# A nanobody against a Burkholderiaceae lysozyme

The target, a Burkholderiaceae lysozyme or one domain of it: MIISLSEIETRFNRDIWLPLYQFEYDALVSVAFNCGAFRGSNALIAQINSGEHGKMFDFLLSYRIGNNAKLKRRRFQEARLFETGIYDATH

The starting binder, a nanobody: QVQLQESGGGLVQAGGSLRLSCAASGIIDNVEFMAWYRQTPGKQRERIAIIYGDGPISYVDSVKGRFTISRDDAKNTMYLQMNSLIPEDTAVYYCNLLLERDDDLQQFWGRGTQVTVSS

Predicted complex (target, then binder):
Amino acid sequence: MIISLSEIETRFNRDIWLPLYQFEYDALVSVAFNCGAFRGSNALIAQINSGEHGKMFDFLLSYRIGNNAKLKRRRFQEARLFETGIYDATH
Amino acid sequence: QVQLQESGGGLVQAGGSLRLSCAASGIIDNVEFMAWYRQTPGKQRERIAIIYGDGPISYVDSVKGRFTISRDDAKNTMYLQMNSLIPEDTAVYYCNLLLERDDDLQQFWGRGTQVTVSS
């Protein structure tokens, strides 16, 4: 199932009630967009709303990766962005 | 293969200091991060400090200003300097390593060292 960025952002703006820095928000949008399913964001939103920010890195690192090495790499980059605010600067 | 061994734990009075060490053996190329976790009985492990392979360091709020993570690449050893300890710091402390091998990210854990802070 394919979901647009607009749909993801609408869902996040409606359902996430804890404040996020822009880089934290961007990391979560990247994860949700990669996962593609609207319902697949329920666990992500619940984890954010739990208020346990310190557990987000480990949650994201393993989120919906199965045995896919490329997804493991992507989740690490997203988790690192969430944690540090460092965007990948490939240029 | 990669093995991690923590040391430096023990009993210390509140306000005291400890330095934990994590020695890595085996081939440890392509390190993405090294981190310290802690766990109290009945709770999930909490990552408290991380140093990324390219240098950035992050701490959870409860240890900022009191704990310092560092590494000595020549000895393949990571450290956690813990100052101004309080009873709430009592936990088993684990070191954790993430590295890339064969285009796959691989995580390794130590077996833990007990830190006990008495009031």

The site is mostly helical. The target's F57 and F76 offer aromatic surfaces, surrounded by basic K72, R73 and R80 and acidic D58 and E83. The binder reaches them with all three CDR loops and some framework residues. Numbering is sequential along each chain and follows no antibody scheme.

All structures and binding effects here are model predictions, with no laboratory test behind them. Every substitution is in the binder, and each variant is built from and compared with the reference, the best design so far.

## CDR3 and CDR2 at the site

Problem: Imagine a variant that differs from the reference only by D104->Y. How does its affinity compare?

Solution: Predicted affinity is lower. In CDR3, D104 forms a salt bridge with the target's K72, which neutral tyrosine cannot do. The variant has no reliable pose, so lost charge pairing is only a likely cause.

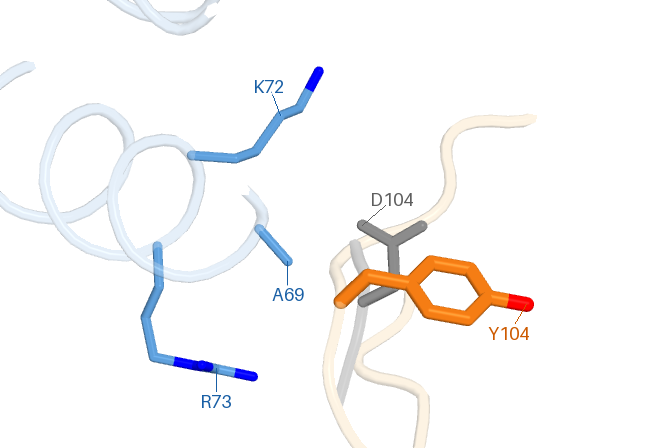
D104->Y near target A69, K72 and R73, with the old side chain gray, the new one orange and target residues blue. Dashes in these pictures mark polar contacts in a single prediction; the description keeps to bonds found in a majority of the models.

Problem: Does Y52->R make a better binder?

Solution: No, it is predicted to be far worse. In CDR2, Y52 rests against target F57, F76, R80 and T84. No dependable pose emerges with arginine, which probably fills this pocket poorly and brings a positive charge near R80.

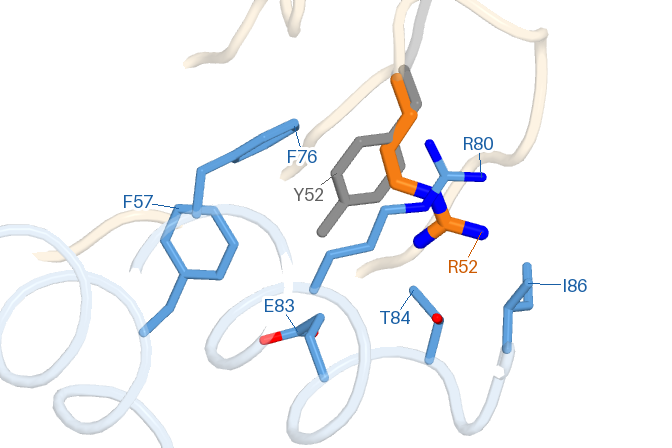
Y52->R laid onto the earlier pose, near target F57, F76, R80 and T84.

Problem: Would a variant with S58->N and D103->E outcompete the reference?

Solution: Plausibly it would, according to the prediction, and it becomes the reference. Like serine, the binder's N58 in CDR2 hydrogen-bonds to target E83 and lies against it, while Y52 gains its own hydrogen bond to E83. CDR3 position 103 only grazes target A69 either way. A better arrangement around E83 may help, but neither substitution is isolated.

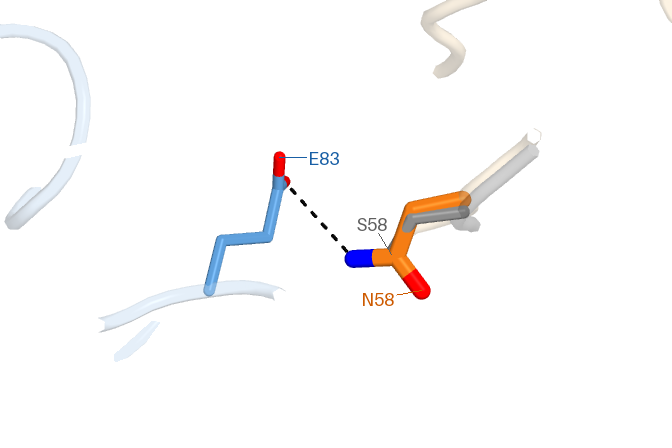
S58->N beside target E83.

Problem: Rank N58->S with E103->G against the reference: which binds more strongly?

Solution: The reference is predicted to. S58 still bonds to target E83, but Y52 no longer does. The binder's D104 also leaves target A69, although the L105 backbone gains a hydrogen bond to target K72. Restoring serine, loosening CDR3 with glycine, or both could be responsible.

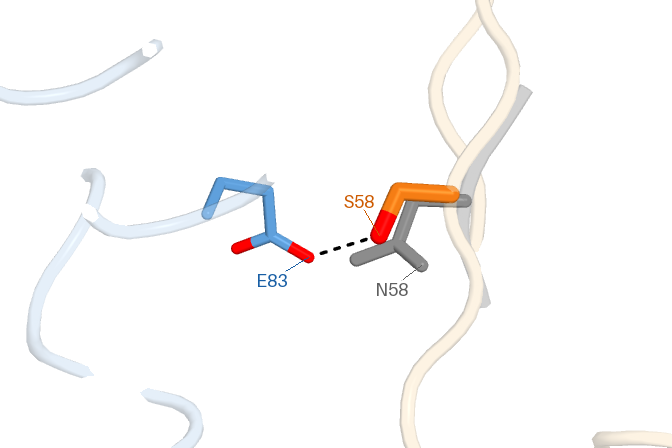
N58->S beside target E83.

Problem: How do L98->I and E103->G together alter recognition of the target?

Solution: Predicted recognition worsens greatly, and the pose becomes uncertain. In the reference, L98 of CDR3 leans on target F76, while E103 just brushes A69. Isoleucine branches closer to the backbone and glycine adds flexibility, so either could disturb the loop.

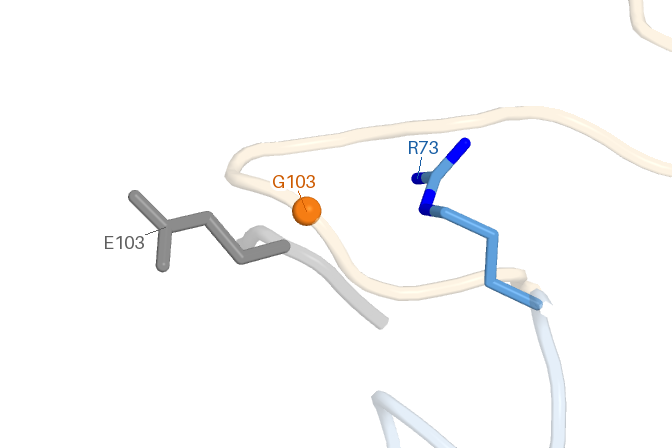
E103->G near target R73.

## CDR1 and CDR3 along the helices

Problem: Imagine changing only E32->Y. How does affinity compare?

Solution: Predicted affinity is higher, and the substitution is kept. In CDR1, E32 pairs with target R73 and touches F76. Tyrosine gives up the salt bridge but stays on F76, while the binder's L98 and L105 lose their packing there and D104 leaves target A69. These losses do not explain a gain; perhaps a ring suits F76 better, with the binder's E100 still available to R73.

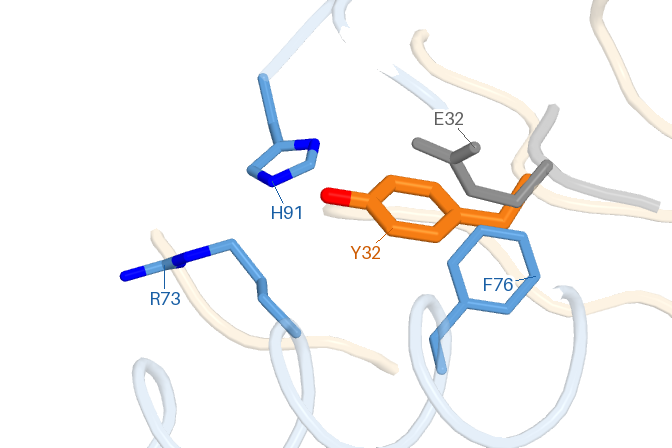
E32->Y near target R73, F76 and H91.

Problem: Does D104->E make a better binder?

Solution: No, the model makes it a worse one. Glutamate keeps the charge yet loses the salt bridge to target K72 and only skims A69. New packing of the binder's L98 on target L61 does not compensate. Together with the tyrosine variant, this suggests that position 104 needs aspartate's short reach as well as its charge.

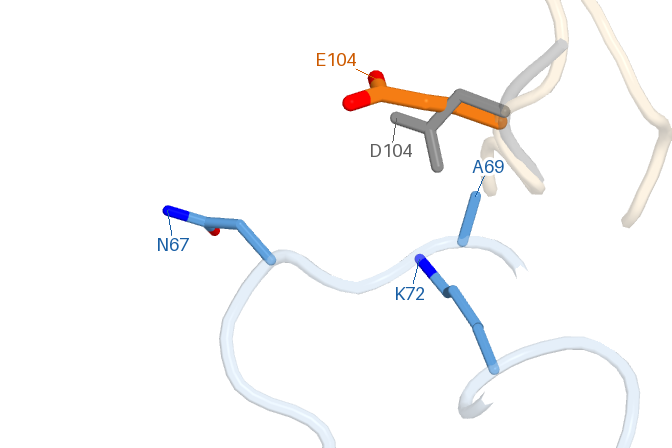
D104->E near target N67, A69 and K72.

Problem: Would Q107->R outcompete the reference?

Solution: The prediction suggests it would, and it is carried forward. Q107 in CDR3 makes only glancing contact with target L61. Arginine is longer and positively charged, and it forms a salt bridge with target D58, the likely source of the gain.

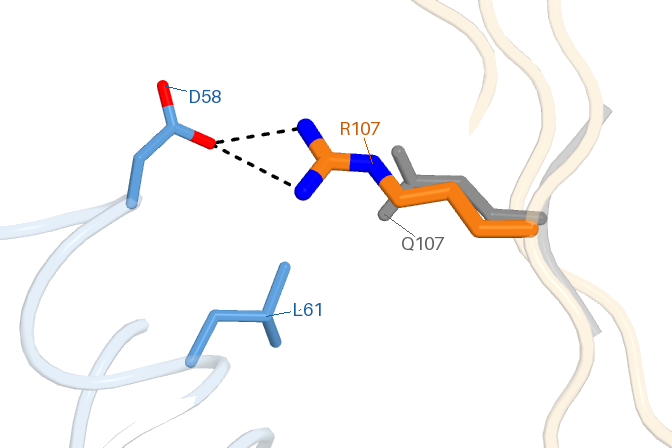
Q107->R near target D58 and L61.

Problem: Rank Y32->R with D104->W against the reference: which binds more strongly?

Solution: The reference, by a wide predicted margin. The variant removes both the ring on target F76 and the acid paired with K72, and it cannot be placed with confidence. Arginine near target R73 and bulky tryptophan at 104 are both plausible liabilities.

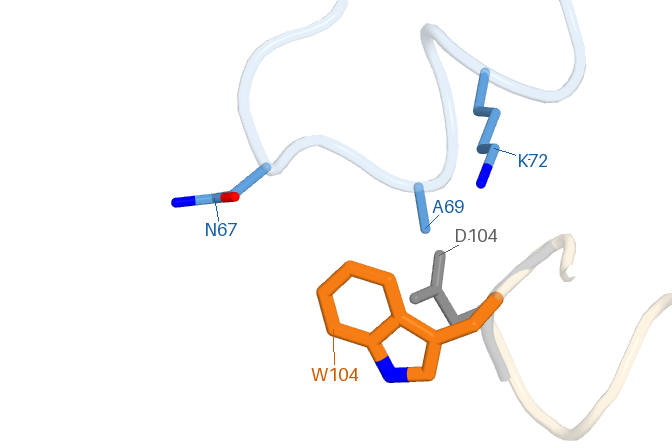
D104->W near target N67, A69 and K72.

Problem: How do L98->D and E103->D together alter recognition?

Solution: Modelled recognition worsens. L98 lightly touches target L61 and F76, whereas aspartate keeps only the faint L61 contact, and the binder's L105 comes off target R73. Position 103 holds a backbone hydrogen bond to R73 with either acid. A charge beside nonpolar L61 may be costly, though this pair alone cannot show that.

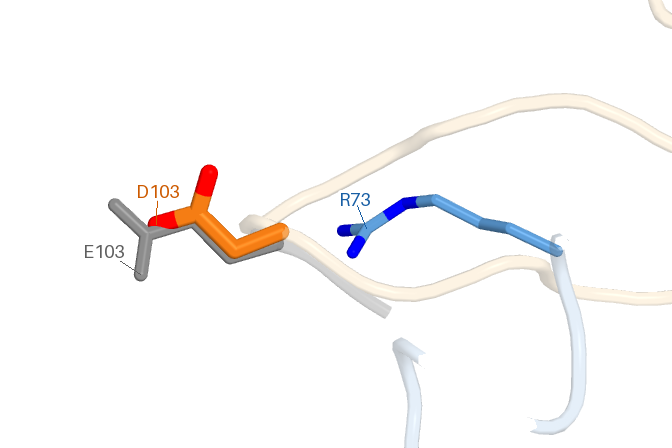
E103->D beside target R73.

## The CDR2 face and the CDR3 loop

Problem: Imagine a variant with Y52->A and P56->M. How does its affinity compare?

Solution: Predicted affinity is far lower, with no trustworthy pose. Alanine removes the ring that sits among target F57, F76, R80 and T84, along with the hydrogen bond to E83. Methionine replaces a rigid CDR2 proline lying on target I86. An emptied pocket would fit the arginine result at 52, but methionine may contribute.

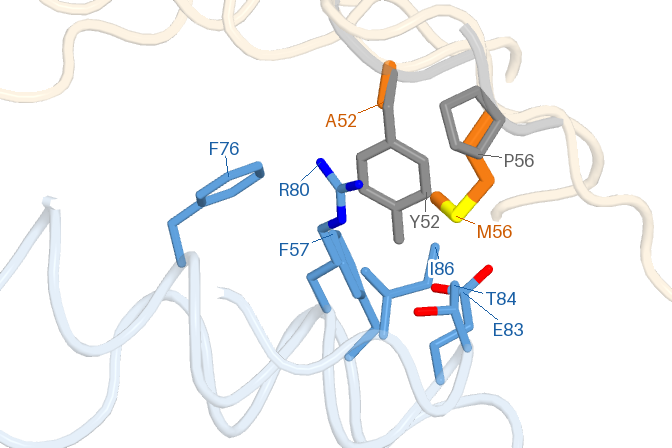
Y52->A and P56->M laid onto the earlier pose, near target F57, F76, R80 and I86.

Problem: Do Y52->D and N58->M make a better binder?

Solution: No, a much worse one is predicted, again without a settled pose. Both original residues hydrogen-bond to target E83. Aspartate would put a small, charged group near that acid and two phenylalanines, and methionine lacks asparagine's donor. Their separate effects are unknown.

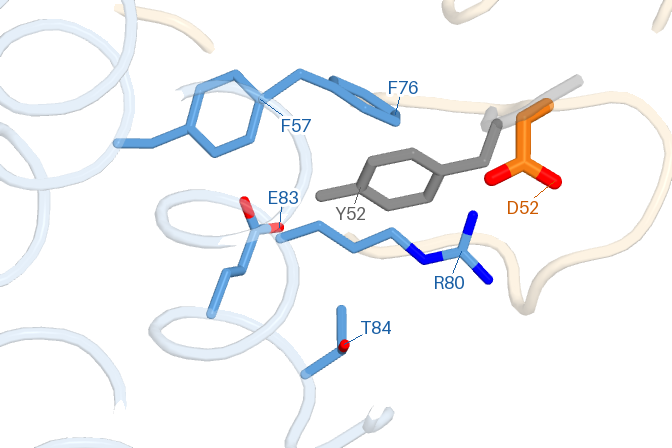
Y52->D laid onto the earlier pose, near target F57, F76, R80 and E83.

Problem: Would E103->D alone outcompete the reference?

Solution: Plausibly not; the model has them evenly matched, so E103 stays. The hydrogen bond to target R73 comes from the backbone and survives the shorter side chain. This points to L98->D as the cause of the earlier pair's decline. It also hints that S58->N mattered more than D103->E, although that was in a different background.

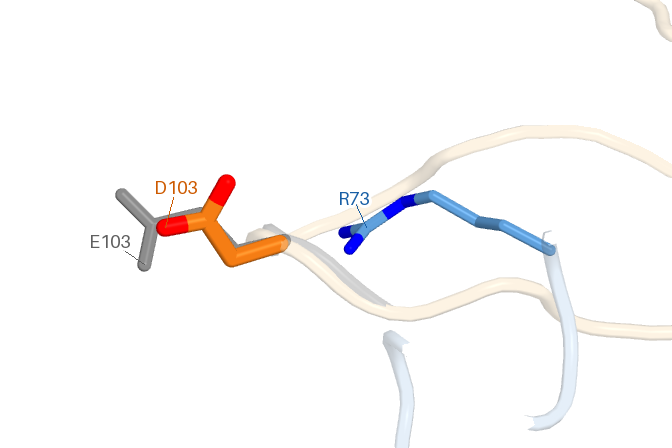
E103->D beside target R73.

Problem: Rank Y52->F against the reference: which binds more strongly?

Solution: Neither; they look equivalent in the prediction, and tyrosine stays. Phenylalanine keeps the packing on target F57, F76, R80 and T84 and touches E83 without hydrogen-bonding to it. The binder's N58 gains a bond to the E83 backbone. With the arginine, alanine and aspartate variants, this suggests that the ring matters much more than the hydroxyl.

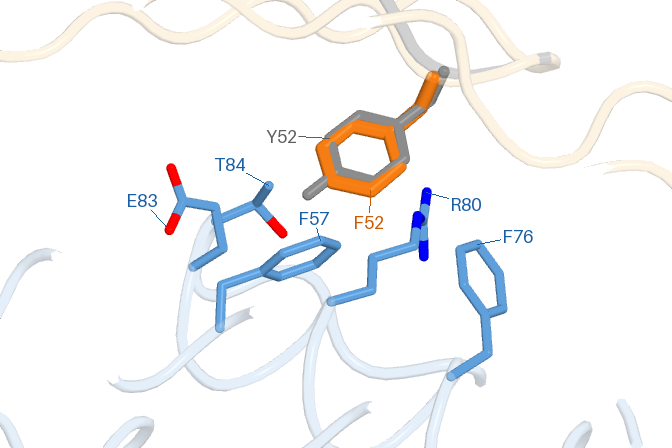
Y52->F among target F57, F76, R80, E83 and T84.

Problem: How does D54->Q alter recognition?

Solution: Predicted recognition is about unchanged, and D54 remains. Glutamine gives up this CDR2 residue's salt bridge to target R80 and merely brushes H91, while the binder's L98 settles onto target F76. The bridge may be worth little, or the new packing may offset its loss.

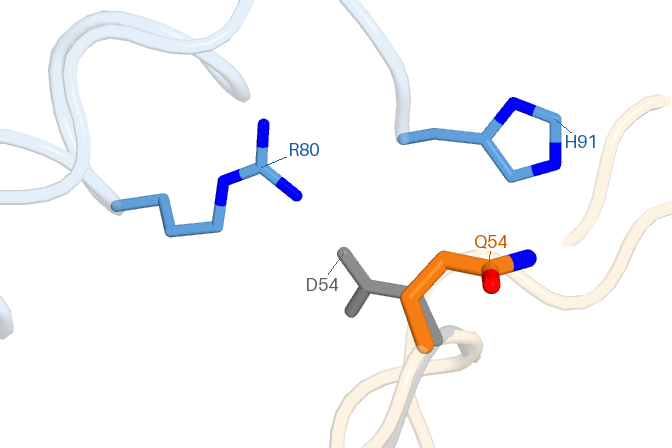
D54->Q near target R80 and H91.

Problem: Imagine a variant with N58->I and L105->F. How does its affinity compare?

Solution: Predicted affinity is far lower. Isoleucine touches target E83 but cannot hydrogen-bond to it. In CDR3, L105 lies on target K72 and R73; phenylalanine lies on R73 and F76, with a backbone bond to K72. The binder's L98 also gains F76, but Y32 shifts from F76 to target R80, F33 loses target L61, and Y52 loses target F57. Crowding around F76, the missing donor at 58, or both may be to blame.

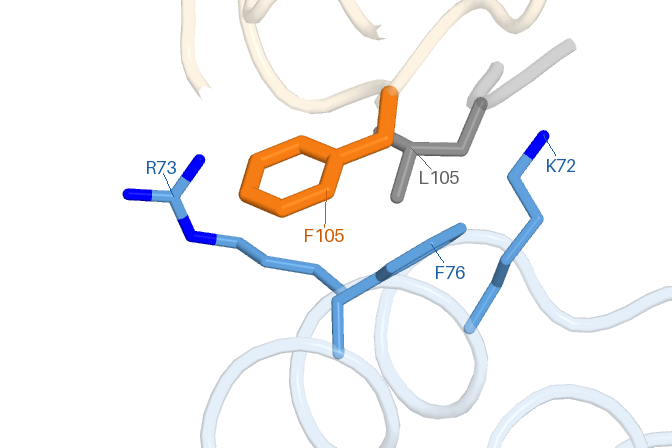
L105->F near target K72, R73 and F76.

Problem: Do P56->V and L98->Y make a better binder?

Solution: Yes, by prediction they do, and both are kept. Valine retains proline's contact with target I86 and adds R80. Tyrosine sits firmly on target L61, which leucine only grazed, while the binder's E103 loses its backbone bond to target R73. Fuller packing probably explains the gain, but neither substitution can take sole credit.

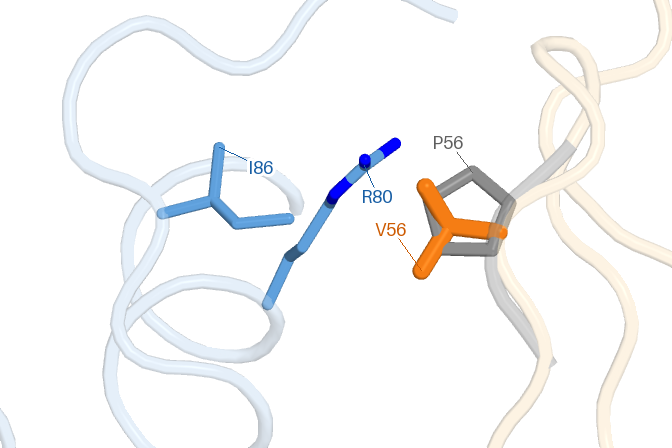
P56->V beside target R80 and I86.

## The whole interface

The best design overall is this last variant: QVQLQESGGGLVQAGGSLRLSCAASGIIDNVYFMAWYRQTPGKQRERIAIIYGDGVINYVDSVKGRFTISRDDAKNTMYLQMNSLIPEDTAVYYCNLYLERDEDLQRFWGRGTQVTVSS

It carries E32->Y, P56->V, S58->N, L98->Y, D103->E and Q107->R. Its modelled interface is confident, and it is predicted to bind far better than the starting nanobody.

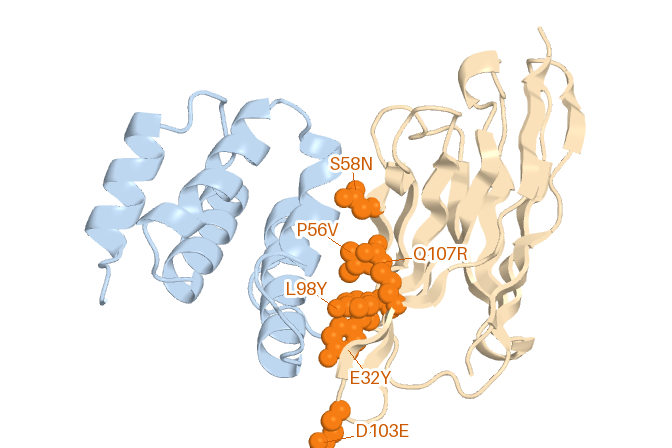
The final complex, with the target pale blue, the binder pale orange and side chains that differ from the start as orange spheres.

The predictions favor an aromatic center facing target F57 and F76. Binder position 52 wants tyrosine or phenylalanine, and tyrosine beats glutamate at 32. The binder's F33, Y37, R47, I50 and E100 also support the interface but were never varied. Valine at 56 and tyrosine at 98 are favored as a pair, packing on target R80, I86 and L61.

Around that center, the predictions favor well-placed polar groups: aspartate at 104 for target K72, arginine at 107 for target D58, and probably asparagine at 58 for target E83. Position 54 tolerates glutamine, and 103 accepts either acid.

They argue against removing the ring at 52, enlarging the side chain at 104, or placing an acid at 98. Glycine at 103, nonpolar residues at 58, arginine at 32, methionine at 56, isoleucine at 98 and phenylalanine at 105 also call for caution, though each appears only alongside another substitution.